Designing a minibinder against an actinomycete globin

The target is a globin domain-containing protein from Actinomycetes, and the sequence here may be just one domain of it. The site is a patch of helices and adjoining loops with both hydrophobic and polar side chains.

Target sequence: MDKQILEESLASVGLPDDGLTVRFYEILFERYPDVEPMFQRDNKVQAAMLRTAIVSVIDNLDDGEWLTTNLESLGQRHAAMGVTAPMYEAVGECMIAAMTEIGGDAWTPAMTREWGEALSAVSALMLAGYPHT

Starting binder, 87 residues: SNYDFDAAFARFASLAERALRAKEAIKSGRGDRAELEREFERLYREAEELSERIYDEAEKAYRENGRVEVDILDFLYMHLANGALGN

This is the structural model for those sequences.
Amino acid sequence: MDKQILEESLASVGLPDDGLTVRFYEILFERYPDVEPMFQRDNKVQAAMLRTAIVSVIDNLDDGEWLTTNLESLGQRHAAMGVTAPMYEAVGECMIAAMTEIGGDAWTPAMTREWGEALSAVSALMLAGYPHT
Amino acid sequence: SNYDFDAAFARFASLAERALRAKEAIKSGRGDRAELEREFERLYREAEELSERIYDEAEKAYRENGRVEVDILDFLYMHLANGALGN
């Protein structure tokens, strides 16, 4: 995972703008309509909150203890609310698609690879928090 | 069962933003350190308590209704913001 590439990619998508989050939800519900009940319509506050969450993960990518503690705990909460493993894959796919579209010519294949790796690592840590049935 | 999640998340975002600003001011040596530390502690405690209530109400809603009328990404933000405030 290359933290610098992740940070550069966020700059390329034009960032305090709600456009990323609006486009993310449009793609998600087009490709995976069955997940719509898990998500509410976003707004400017929710868009800013999502950006801050993404930045927080990136800022802590080199702190494995922080990532493990926080993401496993978040996974436990998601499991209690009915979030399933395929939903993490769907969210990651659609987030990258939205960033790719908004980034346009500034978006590179390296950015796609690094975001794919980061989102997979986040998902794996969250799923490690899931209880065994 | 009639918990207002939209209002709760808006209040949490306000608390977290103010707490992060106080934490940044302390790290930068700006302002009255003792006053900022008291303000940070108050805001952090309120944000943490509110986040626990939001999680509890969401789990209750899931148990009662089989789903939660809350955006999953709001929970991601809230959880990570609490972690950043505590780090």

The effect of each mutation is inferred from the modelled interface, so structures and outcomes alike are computed, not measured. Every round alters the best design so far and is compared with it. We begin with a binder that has no reliable placement on the target.

Round 1. Briefly, what does alanine in place of Leu73, in the binder's third helix, do to binding?

Result: It impairs predicted binding. Alanine offers less hydrophobic surface, but neither version docks convincingly, so no lost contact can be blamed. Leu73 stays.

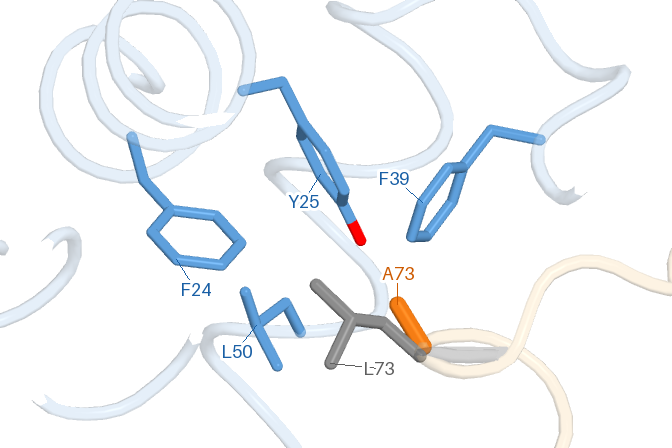
Alanine in place of Leu73 with target Phe24, Tyr25, Phe39 and Leu50, showing the old side chain in gray, the new in orange and the target's residues in blue. Dashes in these pictures mark polar contacts in a single prediction; the text follows the consensus of the predictions, so the two can differ.

Round 2. How would you characterise the impact of proline in place of Ala84, in the third helix, on the bound state?

Result: The modelled bound state is essentially unaltered. Proline usually disturbs a helix, but with the placement still uncertain, this says little about its fit. Ala84 stays.

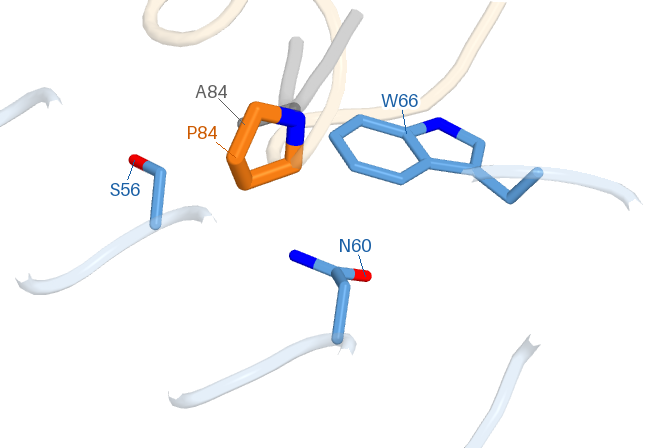
Proline in place of Ala84, with target Ser56, Asn60 and Trp66.

Round 3. With arginine in place of Glu59, in the second helix, how does the binder compare with the best design so far?

Result: It is predicted to bind worse. The charge is reversed, though there are no trustworthy contacts to show why that matters. Glu59 stays.

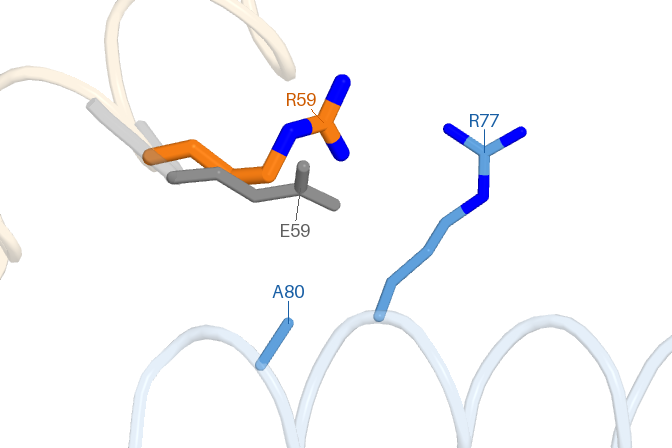
Arginine in place of Glu59, with target Arg77 and Ala80.

Round 4. With isoleucine in place of Asn87, the last residue, how well does the binder bind?

Result: Probably less well than before, by the prediction. The tip turns from polar to hydrophobic, and the docking remains too doubtful to explain the drop. Asn87 stays.

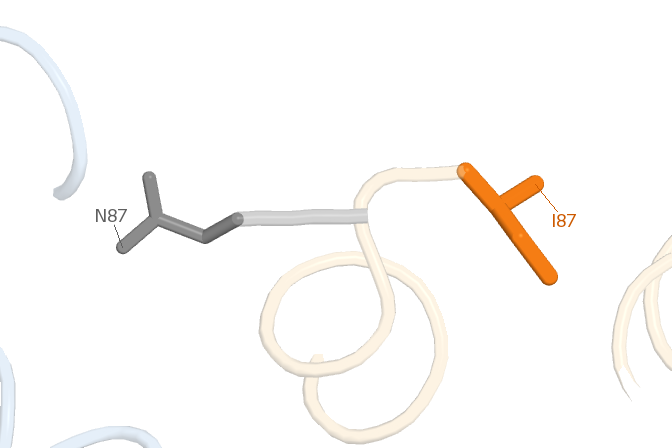
Isoleucine in place of Asn87, with the old binder laid onto the new pose and no target residue near enough to draw.

Round 5. Does alanine in place of Leu80, in the third helix, push affinity up or down?

Result: Predicted affinity goes down. Hydrophobic bulk may be useful here, although neither version settles into a dependable position. The mutation is dropped.

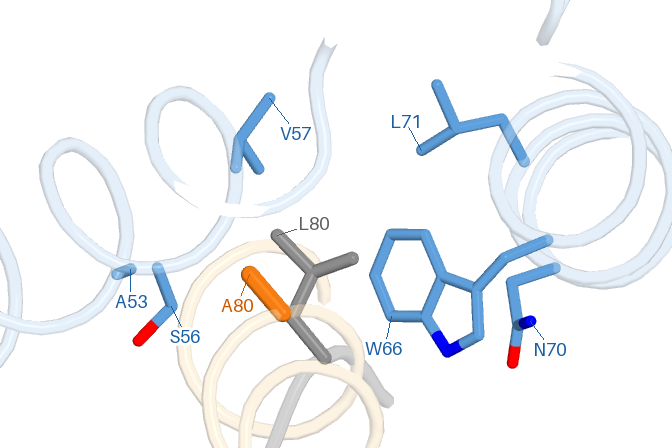
Alanine in place of Leu80, with target Ala53, Ser56, Val57, Trp66, Asn70 and Leu71.

Round 6. What do alanine in place of Ile72 and glutamine in place of Leu80, both in the third helix, do to binding?

Result: They impair predicted binding. Both reduce hydrophobic character, but their effects cannot be separated and the placement is still unresolved. Neither is kept.

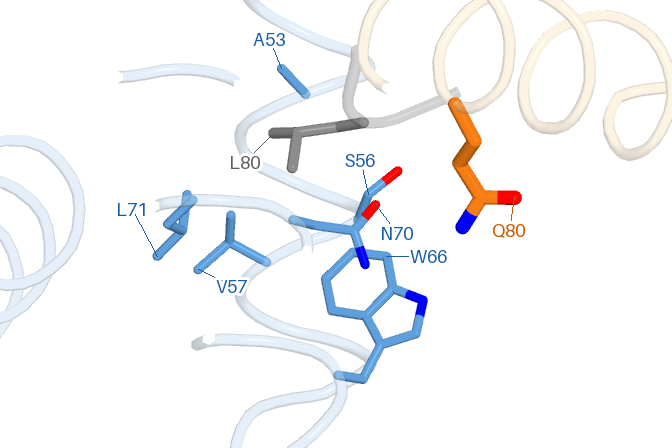
Glutamine in place of Leu80, with target Ala53, Ser56, Val57, Trp66, Asn70 and Leu71.

Round 7. How is the bound state affected by tryptophan in place of Tyr55, in the second helix, together with glutamine in place of Leu80?

Result: The modelled bound state is destabilised, again without credible contacts. Glutamine is common to this pair and the last, but is never tried alone. Both mutations are dropped.

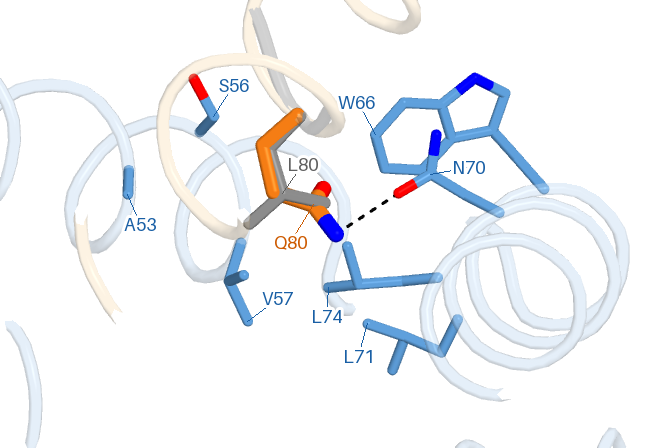
Glutamine in place of Leu80, with target Ala53, Ser56, Val57, Trp66, Asn70, Leu71 and Leu74.

Round 8. With serine in place of His79, in the third helix, how does the binder compare?

Result: It is predicted to bind worse. Serine can hydrogen-bond but has less reach than histidine, and the uncertain docking leaves the cause open. His79 stays.

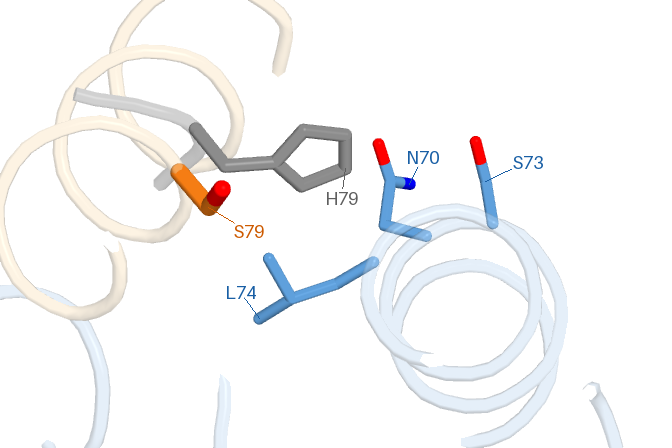
Serine in place of His79, with target Asn70, Ser73 and Leu74.

Round 9. With glycine in place of Glu69, in the loop before the third helix, and phenylalanine in place of Leu76, within that helix, how well does the binder bind?

Result: Probably better than before, and the prediction now places it with confidence. Phe76 rests against the target's Leu74, Val122 and Met126, while Gly69 only grazes the target's Gln40. The ring may anchor the helix on hydrophobic surface, and glycine may free the loop to turn, but neither can be credited alone. Both are carried forward.

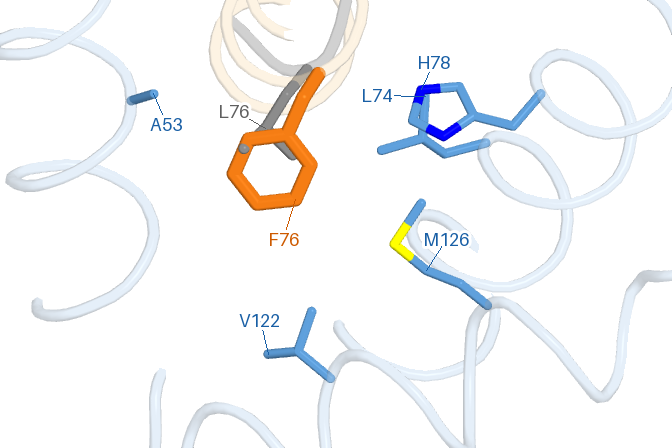
Phenylalanine in place of Leu76, with target Ala53, Leu74, His78, Val122 and Met126.

Round 10. Does proline in place of Val68, in the same loop, push affinity up or down?

Result: Predicted affinity goes up. Valine touches the target's Met81, whereas proline lies against both Met81 and Met38. Its rigid, nonpolar ring plausibly steadies the loop against these methionines. The binder's Tyr62 also reaches Met38, and its Arg67 forms a salt bridge with target Glu36. This comes despite binder Tyr55 and Ile72 leaving Met81, and Asn87 losing a hydrogen bond to target Asn60. Pro68 is carried forward.

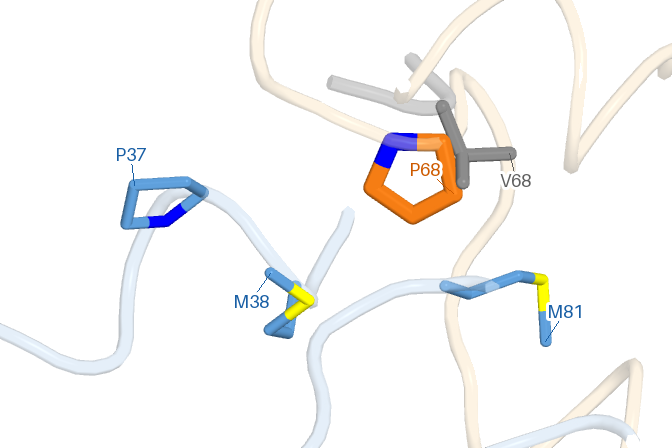
Proline in place of Val68, with target Pro37, Met38 and Met81.

Round 11. What do tryptophan in place of Leu20, in the first helix, and glutamate in place of Asp71, in the loop, do to binding?

Result: They severely impair predicted binding, and the reliable placement is lost. Beforehand, Leu20 has no persistent target contact, while Asp71 nestles against the target's Tyr25, Phe39 and Gln40, hydrogen-bonding to Tyr25 and the Gln40 backbone. The longer glutamate may overshoot these partners, or tryptophan may disturb the binder's own fold. Neither is kept.

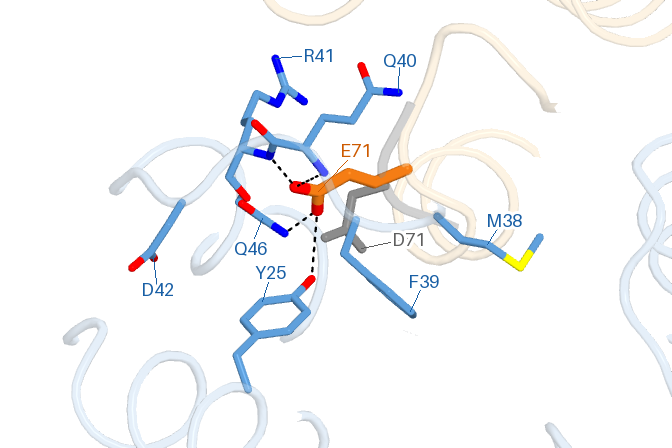
Glutamate in place of Asp71, with target Tyr25, Met38, Phe39, Gln40, Arg41, Asp42 and Gln46.

Round 12. How would you characterise the impact of asparagine in place of Asp71 on the bound state?

Result: The modelled bound state is destabilised. Asparagine keeps the hydrogen bond to target Tyr25, but its backbone partner switches from Gln40 to Phe39, and it fits less closely against Tyr25 and Gln40. The backbone of binder Gly69 shifts its bond from target Gln40 to Arg41, and the Tyr62 contact with Met38 and the Arg67 salt bridge disappear. Trading a charged oxygen for a hydrogen-bond donor apparently reseats the loop. Asp71 stays.

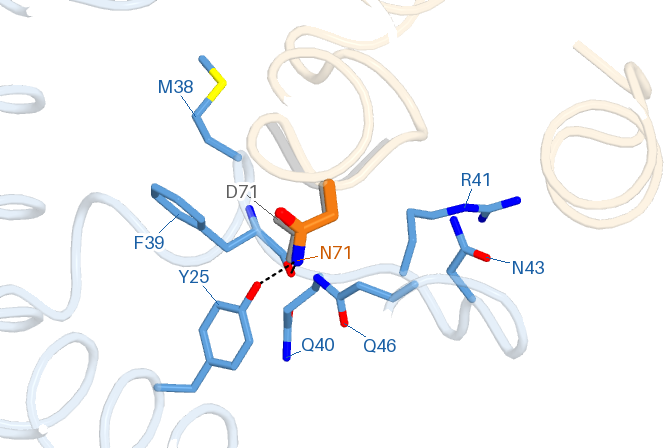
Asparagine in place of Asp71, with target Tyr25, Met38, Phe39, Gln40, Arg41, Asn43 and Gln46.

Round 13. With isoleucine in place of Leu80, how does the binder compare with the best design so far?

Result: It is predicted to bind far better. Leucine meets the target's Ala53, and isoleucine adds Val57 and Trp66. The two are the same size, so branching nearer the backbone seems to suit this hydrophobic patch. The binder's Phe76 moves from target Leu74 to Leu50, its Ala58 reaches Met81, and its Ile72 reaches His78. Its Ala13 and Leu73 give up target Met49 and Phe39, respectively. Ile80 is carried forward.

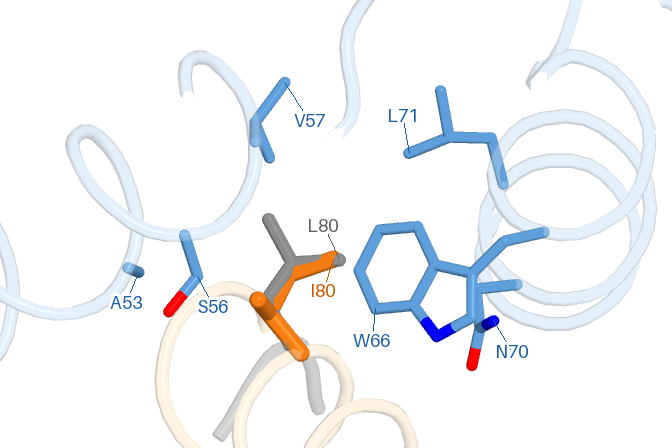
Isoleucine in place of Leu80, with target Ala53, Ser56, Val57, Trp66, Asn70 and Leu71.

Round 14. With aspartate in place of Glu52, in the second helix, how well does the binder bind?

Result: Probably about as well as before, by the prediction. Glutamate forms a salt bridge with the target's Arg77, which the shorter aspartate only brushes. That bridge therefore seems to contribute little. Glu52 stays.

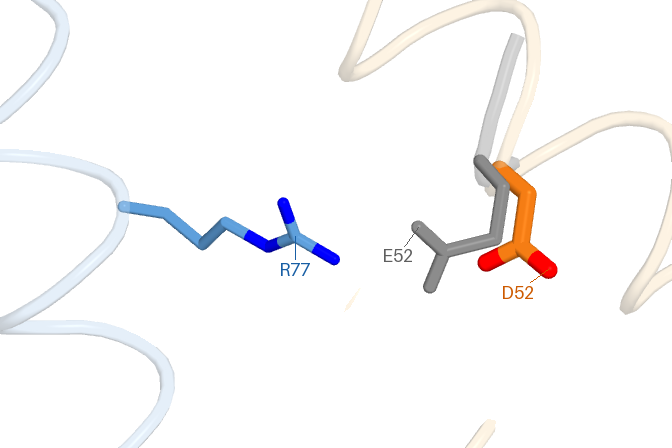
Aspartate in place of Glu52, with target Arg77.

Round 15. Does glutamate in place of Tyr55 push affinity up or down?

Result: Predicted affinity goes sharply down. Tyrosine lies against the target's Arg77, and glutamate keeps that contact and adds a salt bridge. However, binder Phe76 comes away from target Leu50, Ala53 and Val57. Losing the tyrosine ring may shift the helices, at a cost not repaid by the bridge or by new contacts from binder Phe12 to target Met49 and binder Phe75 to target Leu74 and Arg77. Tyr55 stays.

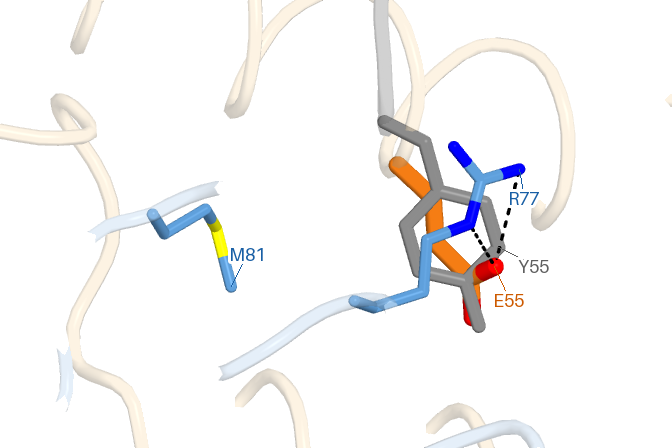
Glutamate in place of Tyr55, with target Arg77 and Met81.

Round 16. What do proline in place of Glu52 and tyrosine in place of Phe75, in the third helix, do to binding?

Result: They severely impair predicted binding. Proline loses the salt bridge to target Arg77 and holds no lasting contact. Tyrosine keeps phenylalanine's contact with target Met81 and adds Leu74 and Arg77. Amid other shifts, binder Ala58 leaves Met81, and Phe76 again leaves Leu50 and Val57. Since the bridge seems dispensable in round 14, a proline-distorted helix or a poorly accommodated hydroxyl is more plausible, though the pair cannot be disentangled. Neither is kept.

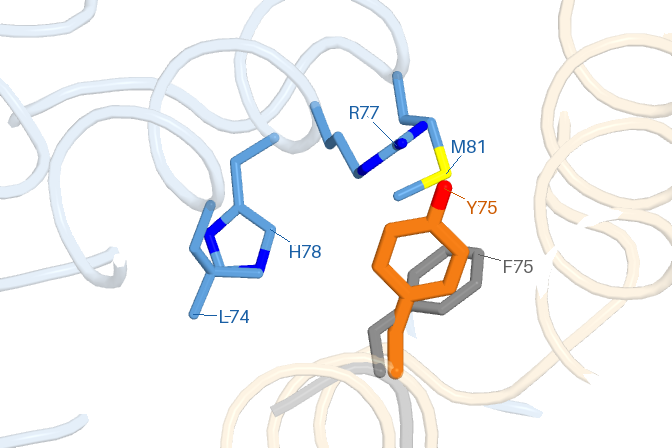
Tyrosine in place of Phe75, with target Leu74, Arg77, His78 and Met81.

The best design overall comes from round 13 and carries Pro68, Gly69, Phe76 and Ile80. It has a confident modelled interface and is predicted to bind far better than the start.

Final binder: SNYDFDAAFARFASLAERALRAKEAIKSGRGDRAELEREFERLYREAEELSERIYDEAEKAYRENGRPGVDILDFFYMHIANGALGN

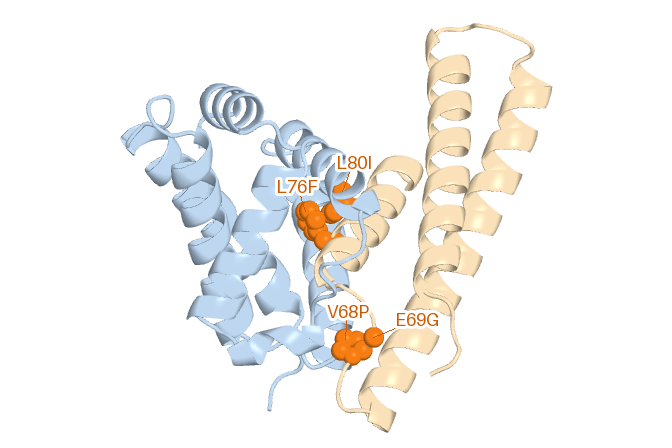
The final complex, with the target in pale blue, the binder in pale orange and side chains that differ from the start as orange spheres.

What does this target want? The predictions favor a hydrophobic face on the binder's third helix, with isoleucine at 80 against target Ala53, Val57 and Trp66, and phenylalanine at 76 against target Leu50, Ala53 and Val57. In the final model, binder Ile72, Leu73 and Phe75 extend this face, while binder His79 hydrogen-bonds to target Ser73 and the backbone of Asn70 and Leu74.

In the binder's loop, they favor proline at 68 against target Met38 and Met81, glycine at 69 (tested only alongside Phe76), and a short, charged aspartate at 71 for target Tyr25 and Gln40. In the second helix, they favor tyrosine at 55 against target Arg77, while either acidic residue serves at 52.

The predictions argue against shrinking binder positions 73, 79 or 80 and against arginine at 59, though that evidence comes from uncertain placements. More firmly, they argue against asparagine at 71, and against gaining a salt bridge to target Arg77 at the expense of the hydrophobic fit around binder Phe76.